Engineer: A phenylalanine sits on one of the target's helices, with methionine and lysine close by. The protein is a DUF4219 domain-containing protein from Spodoptera exigua, possibly just one domain of it, and the binder is an 88-residue minibinder.

The target: MTTSSNGPYTMEKLKGTENYSTWKFSMKMVLIHEELWEYVEQETSDDKKGNKALARIALSVQPSVIPYIRTAKSAYEAWNNLKKKDVRRQRSMQKTRLTQEFVWN

The starting design: MRVVRLEDLSEEELEELFKQQLEIFRSGIDRYLEEGISDEDFEDEDEEQGLASYLRYFRKHSPPYFEEFAERYEGYPRFRRIIERVES

Predicted complex (target, then binder):
């Protein structure tokens, strides 16, 4: 039995560093599939498509991640805000000899 | 787009989710390849790690769909490298 959800696709919400790589790949594929990736890849003047891309990103993250997106004025900024936060967390991990669970803060 | 937590789904819903995700991945990857995505996109370790993580999940939980993906993309060096890493 093929079960159709209310959308063409489903993905796991971004929780933080532990699933950022998986989320990033899935989200990029979704954005490419919906022909929205160009509005994430760079700043654009198309507010309608850009806002749709931003909404897709915002809807795909857990509430604890929303603060990093709320300040973004575009999908480009939201994507790069999340990238910057993950890079900073990864650098902190590399300096630590002990393994720790990551939580976005 | 529908966003869920995997723990909220039944086994039947999980299987349907993975089928839909694989189809989205094929569509997105094919467009990615057709648009000539630059080497810079594959210099991003997060994207390679993300794909590998997804493929490892499919291989464990949906072997037929992993095999279908591997067969389709085995001819592309970037994806073959990732697939071989998952299979080792």
């Amino acid at each position: 039995m093929t079960t159709s959800s209310n959308g063409p696709y489903t993905m796991e919400k971004l929780k933080g560093t532990e699933n950022y790589s998986t989320w990033k790949f899935s989200m990029k594929m979704v954005l490419i599939h919906e022909e929205l990736w160009e509005y994430v890849e760079q700043e654009t003047s198309d507010d309608k498509k850009g806002n749709k891309a931003l909404a897709r990103i915002a809807l795909s993250v857990q509430p604890s991640v929303i603060p990093y997106i709320r300040t973004a004025k575009s999908a480009y900024e939201a994507w790069n805000n999340l990238k910057k936060k993950d890079v900073r967390r990864q650098r902190s991990m590399q300096k630590t000899r002990l393994t720790q669970e990551f939580v976005w803060n | 787009m529908r966003v869920v937590r995997l723990e909220d789904l039944s086994e039947e819903e999980l299987e349907e989710l993975f089928k839909q995700q694989l189809e989205i991945f094929r569509s997105g990857i094919d467009r990615y390849l057709e648009e000539g995505i630059s080497d810079e996109d594959f210099e991003d370790e997060d994207e390679e790690q993300g794909l590998a993580s997804y493929l490892r999940y499919f291989r464990k939980h949906s072997p037929p769909y992993f095999e279908e993906f591997a067969e389709r993309y085995e001819g592309y060096p970037r994806f073959r490298r990732i697939i071989e890493r998952v299979e080792s």

Analyst: Every structure and binding change here is computed, with nothing measured in the lab. The starting design has no reliably modelled placement on the target.

Engineer: Is binding diminished by L17Y, in the binder's first helix?

Analyst: No, predicted binding is enhanced. A definite pose emerges, with Y17 against T10 and M11 in a target loop. The broad ring plausibly gives that loop a surface to settle on. This mutant becomes the working design.

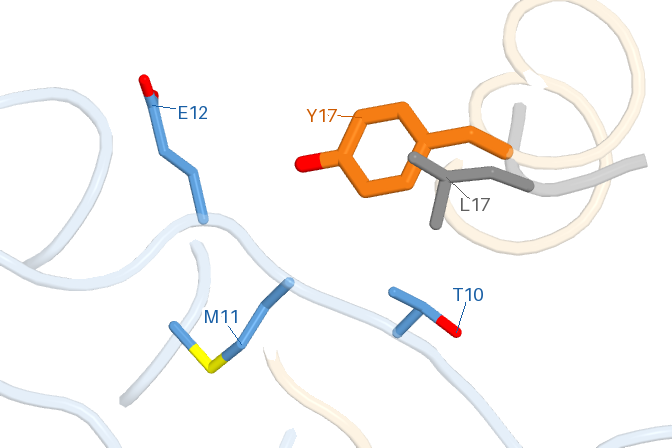
L17Y near target T10, M11 and E12, with the old side chain gray, the new one orange and target residues blue. These views use one predicted model apiece and draw its polar contacts as dashes; the discussion ignores those that don't recur across predictions.

Engineer: Would the loop swap L6V bind less well than the working design?

Analyst: No, about as well, by prediction. Valine rests on target E12 as leucine does, so the shorter chain seems sufficient. Binder D46 gains a salt bridge to target K24 without evident benefit. L6 stays.

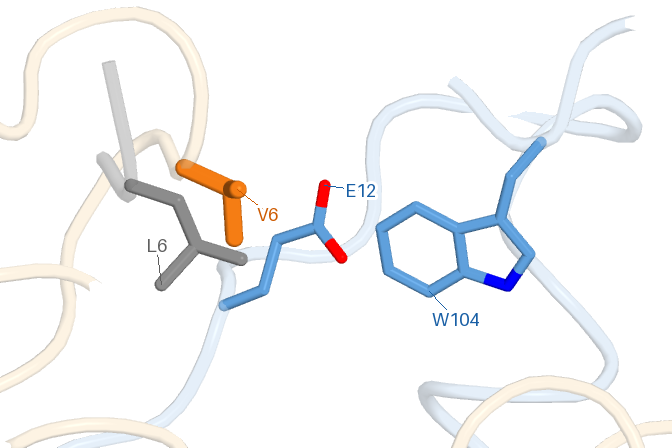
L6V beside target E12 and W104.

Engineer: Does G28A, in helix 1, give a stronger binder, a weaker one or no change?

Analyst: A stronger binder, as modelled. Glycine only grazes target M29 and I32, whereas alanine nestles against both and H33. The methyl probably fills a small gap and steadies the helix. Elsewhere, contacts form with target Y9, while binder R2 loses its backbone hydrogen bonds to Y9 and M11. A28 joins the working design.

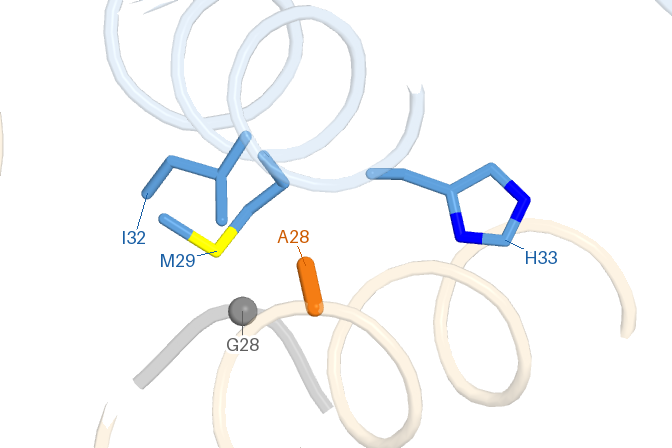
G28A with target M29, I32 and H33.

Engineer: Does M1Y give the target a stronger partner?

Analyst: No, a computationally equivalent one. At the binder's tip, methionine touches target P8 and T10, and tyrosine keeps T10 alone. Binder F42 gains contact with target F25, but nothing is gained overall, so M1 remains.

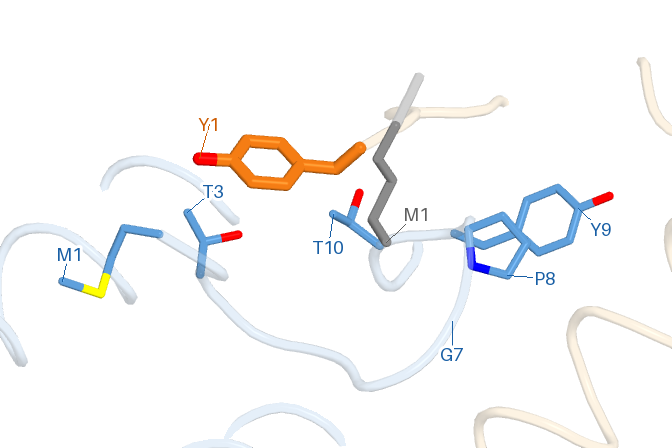
M1Y near target P8, Y9 and T10.

Engineer: Is the binder's F25P mutant a weaker or stronger partner?

Analyst: Much weaker, the prediction says. Binder F25, in helix 1, lies against target F25, S26 and M29, and with proline no dependable pose survives. Proline removes the aromatic surface and can distort a helix; either could be responsible.

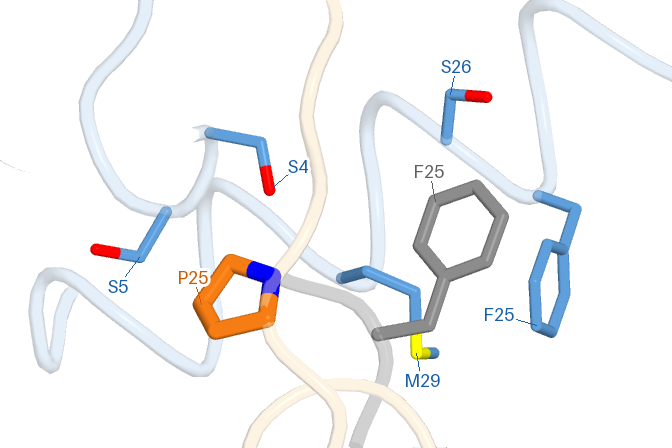
F25P laid onto the earlier pose, with target F25, S26 and M29.

Engineer: Is binding diminished by G50Y, in helix 3?

Analyst: Yes, sharply diminished in the model. Glycine just brushes target S21, T22 and F25, and the tyrosine mutant cannot be placed with confidence. The helix probably passes too close to the target to admit a ring.

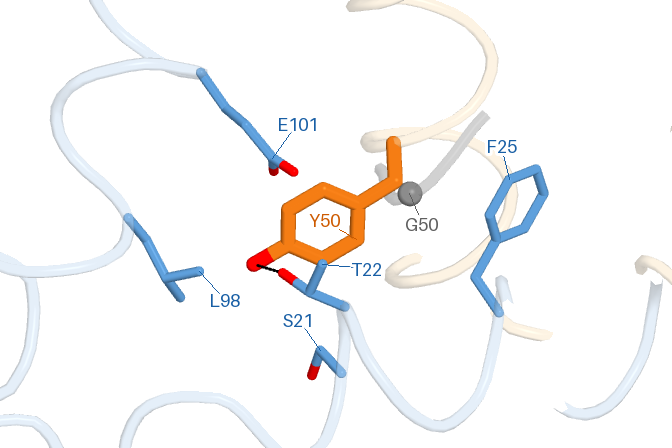
G50Y with target S21, T22 and F25.

Engineer: Would V3F, in the binder's opening loop, bind less well?

Analyst: No, it is predicted to bind far better. Valine touches only target K13, while phenylalanine also reaches M11, L59 and S60. R2 regains its backbone hydrogen bonds and V4 adds one to target M11, although V4, E16 and Y17 leave target Y9. I infer that the ring anchors the loop in a partly hydrophobic pocket, helping the backbones pair. The working design takes F3.

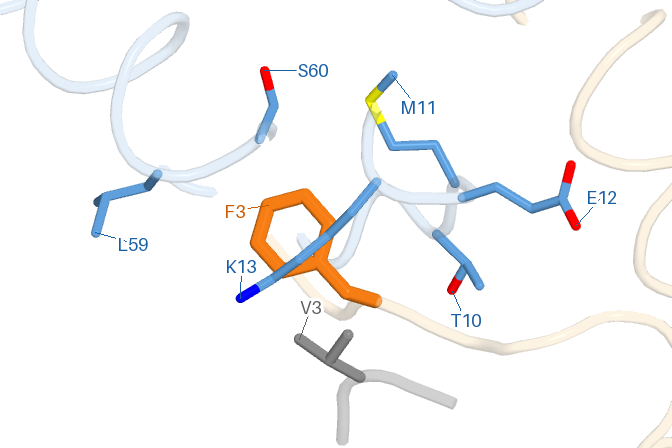
V3F with target M11, K13, L59 and S60.

Engineer: Where does L51F, in helix 3, fall: stronger, weaker or unchanged?

Analyst: Weaker, as computed. Both side chains meet target F25, so the ring finds no new partner, and binder R31 loses its contact with target I32. The extra bulk may nudge the helices out of position.

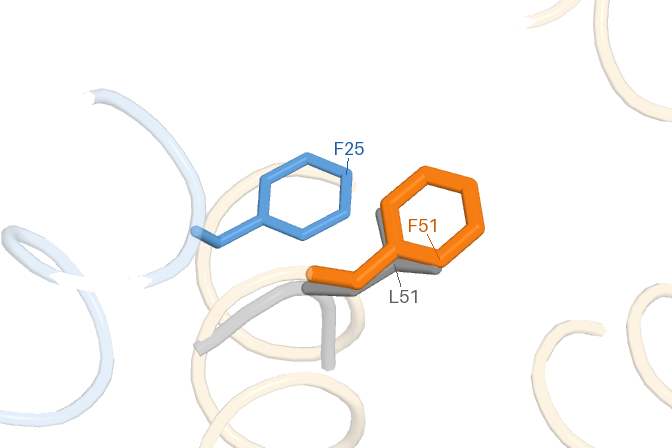
L51F against target F25.

Engineer: Does E47D, in the same helix, make a stronger partner?

Analyst: No, a much weaker one in the prediction. Glutamate lies along target K24 and K28 and forms a salt bridge with K28. Aspartate keeps the bridge but loses the packing, even though binder D46 now touches K24. Length appears to matter as well as charge.

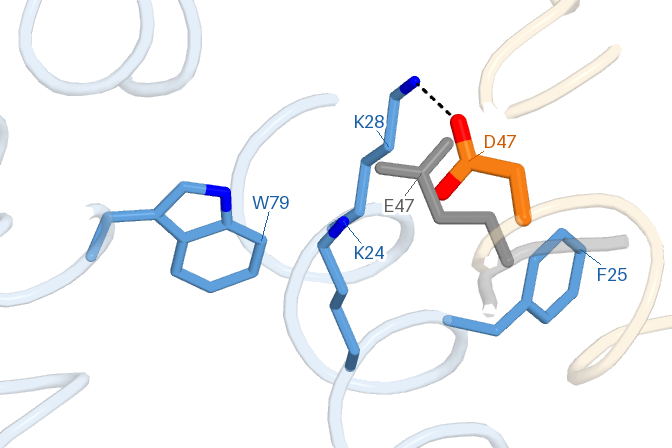
E47D with target K24, F25, K28 and W79.

Engineer: Is D41A, in helix 2, weaker or stronger?

Analyst: Apparently neither, going by the model. Aspartate scarcely contacts target K28, while alanine hydrogen-bonds to it through the backbone, and binder R31 slips off target I32. The acid seems dispensable, but D41 stays.

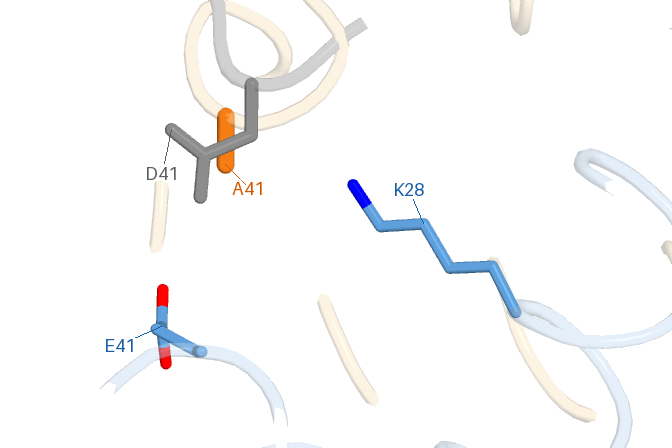
D41A near target K28 and E41.

Engineer: Is binding diminished by L6H?

Analyst: Yes, predicted binding falls steeply. Histidine still rests on target E12 and adds a backbone hydrogen bond to it, while binder F42 loses target F25. These small changes do not explain so large a drop.

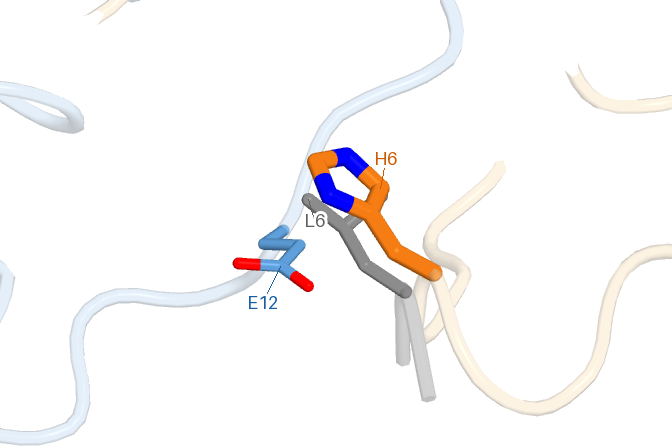
L6H beside target E12.

Engineer: Would F3Y bind less well?

Analyst: No, it is expected to bind about as well. Tyrosine keeps target M11, K13, L59 and S60, suggesting that the ring does the work and the hydroxyl is tolerated. Binder M1 trades target R56 for V30, and F42 leaves target F25, at no evident cost. F3 stays.

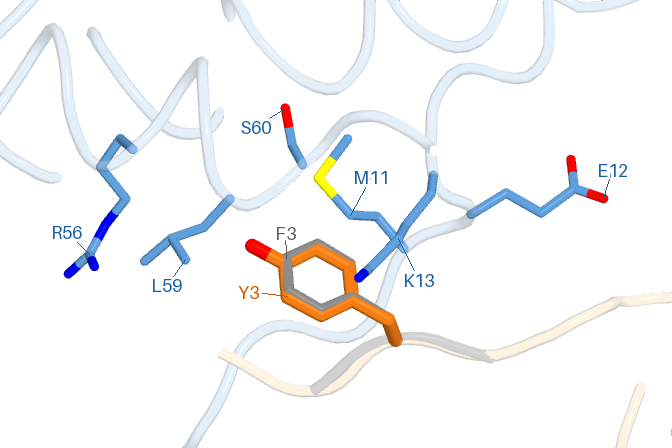
F3Y with target M11, K13, L59 and S60.

Engineer: Stronger, weaker or no change for M1D?

Analyst: A weaker binder, by prediction. In the present working design, methionine lies against target Y9, M11 and R56, but aspartate holds no lasting contact. Since tyrosine is tolerated in the earlier background, this position may want a sizeable side chain with nonpolar surface.

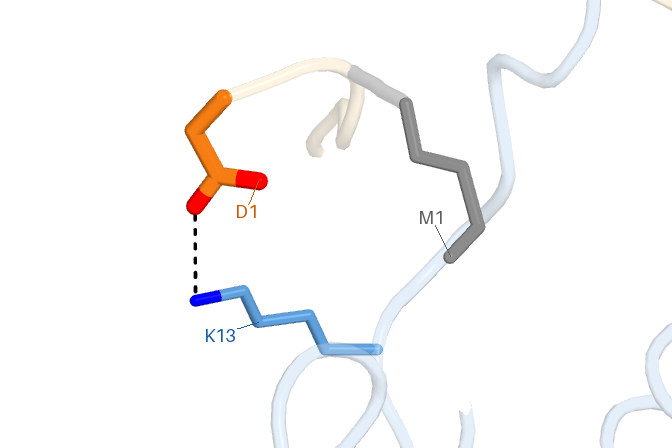
M1D near target K13, with the old binder laid onto the new pose.

Engineer: Does L6F give the target a stronger partner?

Analyst: No, a weaker one, as modelled. Phenylalanine keeps target E12, adds a backbone hydrogen bond to it and reaches W104. Binder D46 gains a hydrogen bond to target Q90, while S27 loses its bond to target H33. With both rings faring poorly and valine neutral, position 6 seems to suit aliphatic chains.

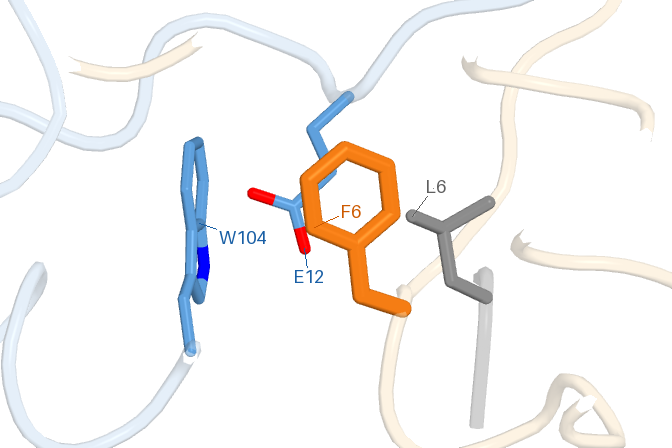
L6F with target E12 and W104.

Engineer: Is F42R, in helix 2, a weaker or stronger partner?

Analyst: Neither, the calculation suggests. Phenylalanine lies on target F25 and M29, whereas arginine only skims target E41. Other binder residues cover that patch, which may make F42 expendable. The swap is not carried forward.

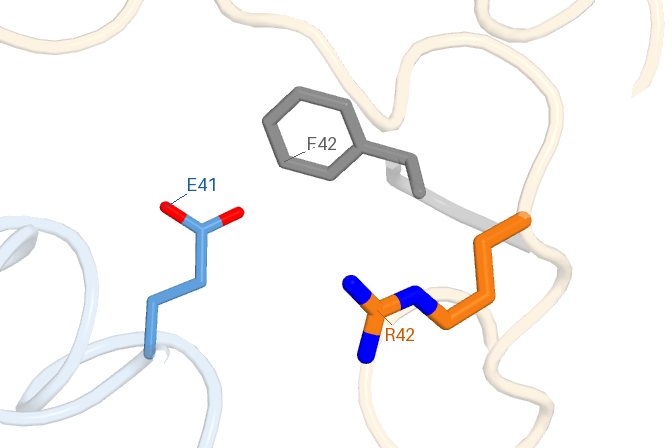
F42R near target E41, with the old binder laid onto the new pose.

Engineer: Is binding diminished by the binder swap E35S, in helix 1?

Analyst: No, it is predicted to be undiminished. Neither side chain engages the target consistently, so the position probably lies outside the interface. Binder F42 shifts from target F25 to K28, and the working design is unchanged.

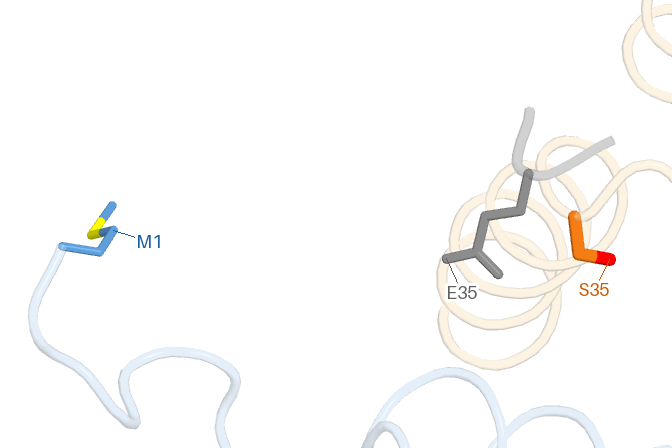
E35S with target M1.

Engineer: Would R31K, in that same helix, bind less well?

Analyst: No, about equally well in the model. Lysine, like arginine, lies against target I32 and E35 and forms a salt bridge with E35. Either long, positive side chain seems to serve, and R31 stays.

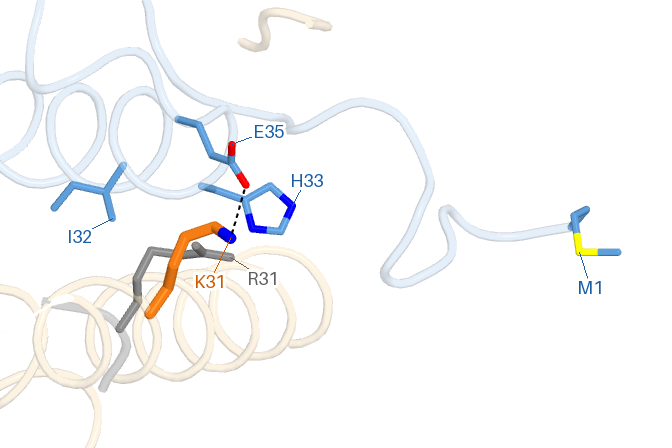
R31K with target I32, H33 and E35.

Engineer: And A28I: stronger, weaker or no change?

Analyst: Far weaker, as predicted. Alanine here touches target M29 and I32, and isoleucine adds Y9 and H33. But binder M1 moves from target Y9 to V30, S27 loses its hydrogen bond to H33, and I29 comes off M29. A gap that suits a methyl is probably wedged open by a branched chain.

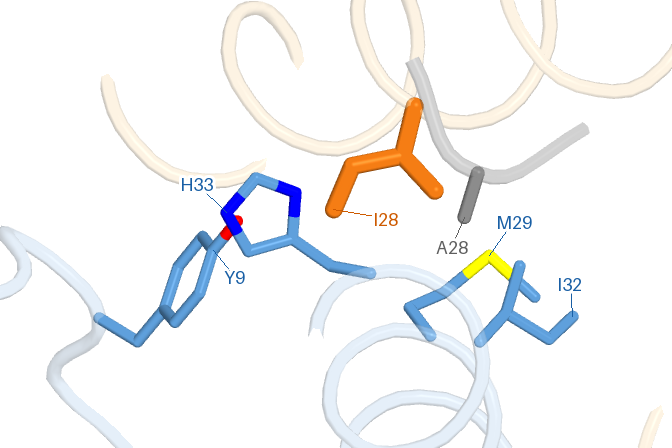
A28I with target Y9, M29, I32 and H33.

Engineer: Which design comes out best overall?

Analyst: The one carrying L17Y, G28A and V3F. It is predicted to bind far better than the start, with a confidently modelled interface.

Its sequence: MRFVRLEDLSEEELEEYFKQQLEIFRSAIDRYLEEGISDEDFEDEDEEQGLASYLRYFRKHSPPYFEEFAERYEGYPRFRRIIERVES

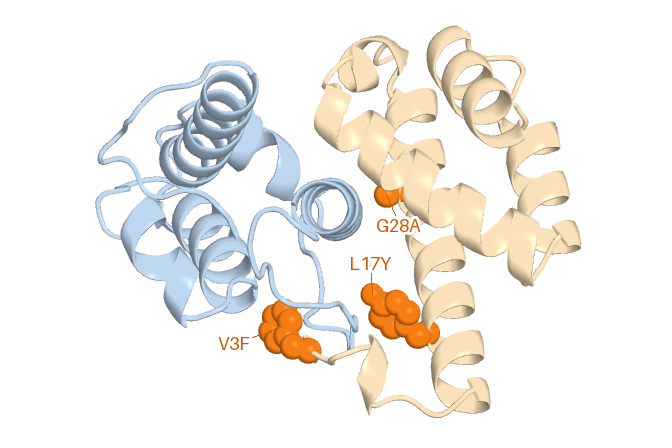
The final complex, with the target pale blue, the binder pale orange and side chains that differ from the start as orange spheres.

Engineer: What does this target want from a binder?

Analyst: Along the target loop from Y9 to K13, the predictions favor backbone pairing through binder R2 and V4, supported by aromatic rings: phenylalanine or tyrosine at position 3, reaching target L59 and S60, and tyrosine at 17. They also favor methionine over aspartate at position 1, and an aliphatic chain over a ring at 6.

On the target helix bearing F25, M29 and I32, they favor a close nonpolar fit, with binder phenylalanine at 25, alanine at 28, glycine at 50 and leucine at 51. Around that patch, glutamate at 47 has the length to lie along target K24 and K28, and arginine or lysine at 31 pairs with target E35. Binder positions 35, 41 and 42 tolerate the swaps tried.

The predictions argue against proline at 25, added bulk at 28, 50 or 51, and a shorter acid at 47. Touching more of the target does not by itself improve modelled binding; the side chain also has to fit.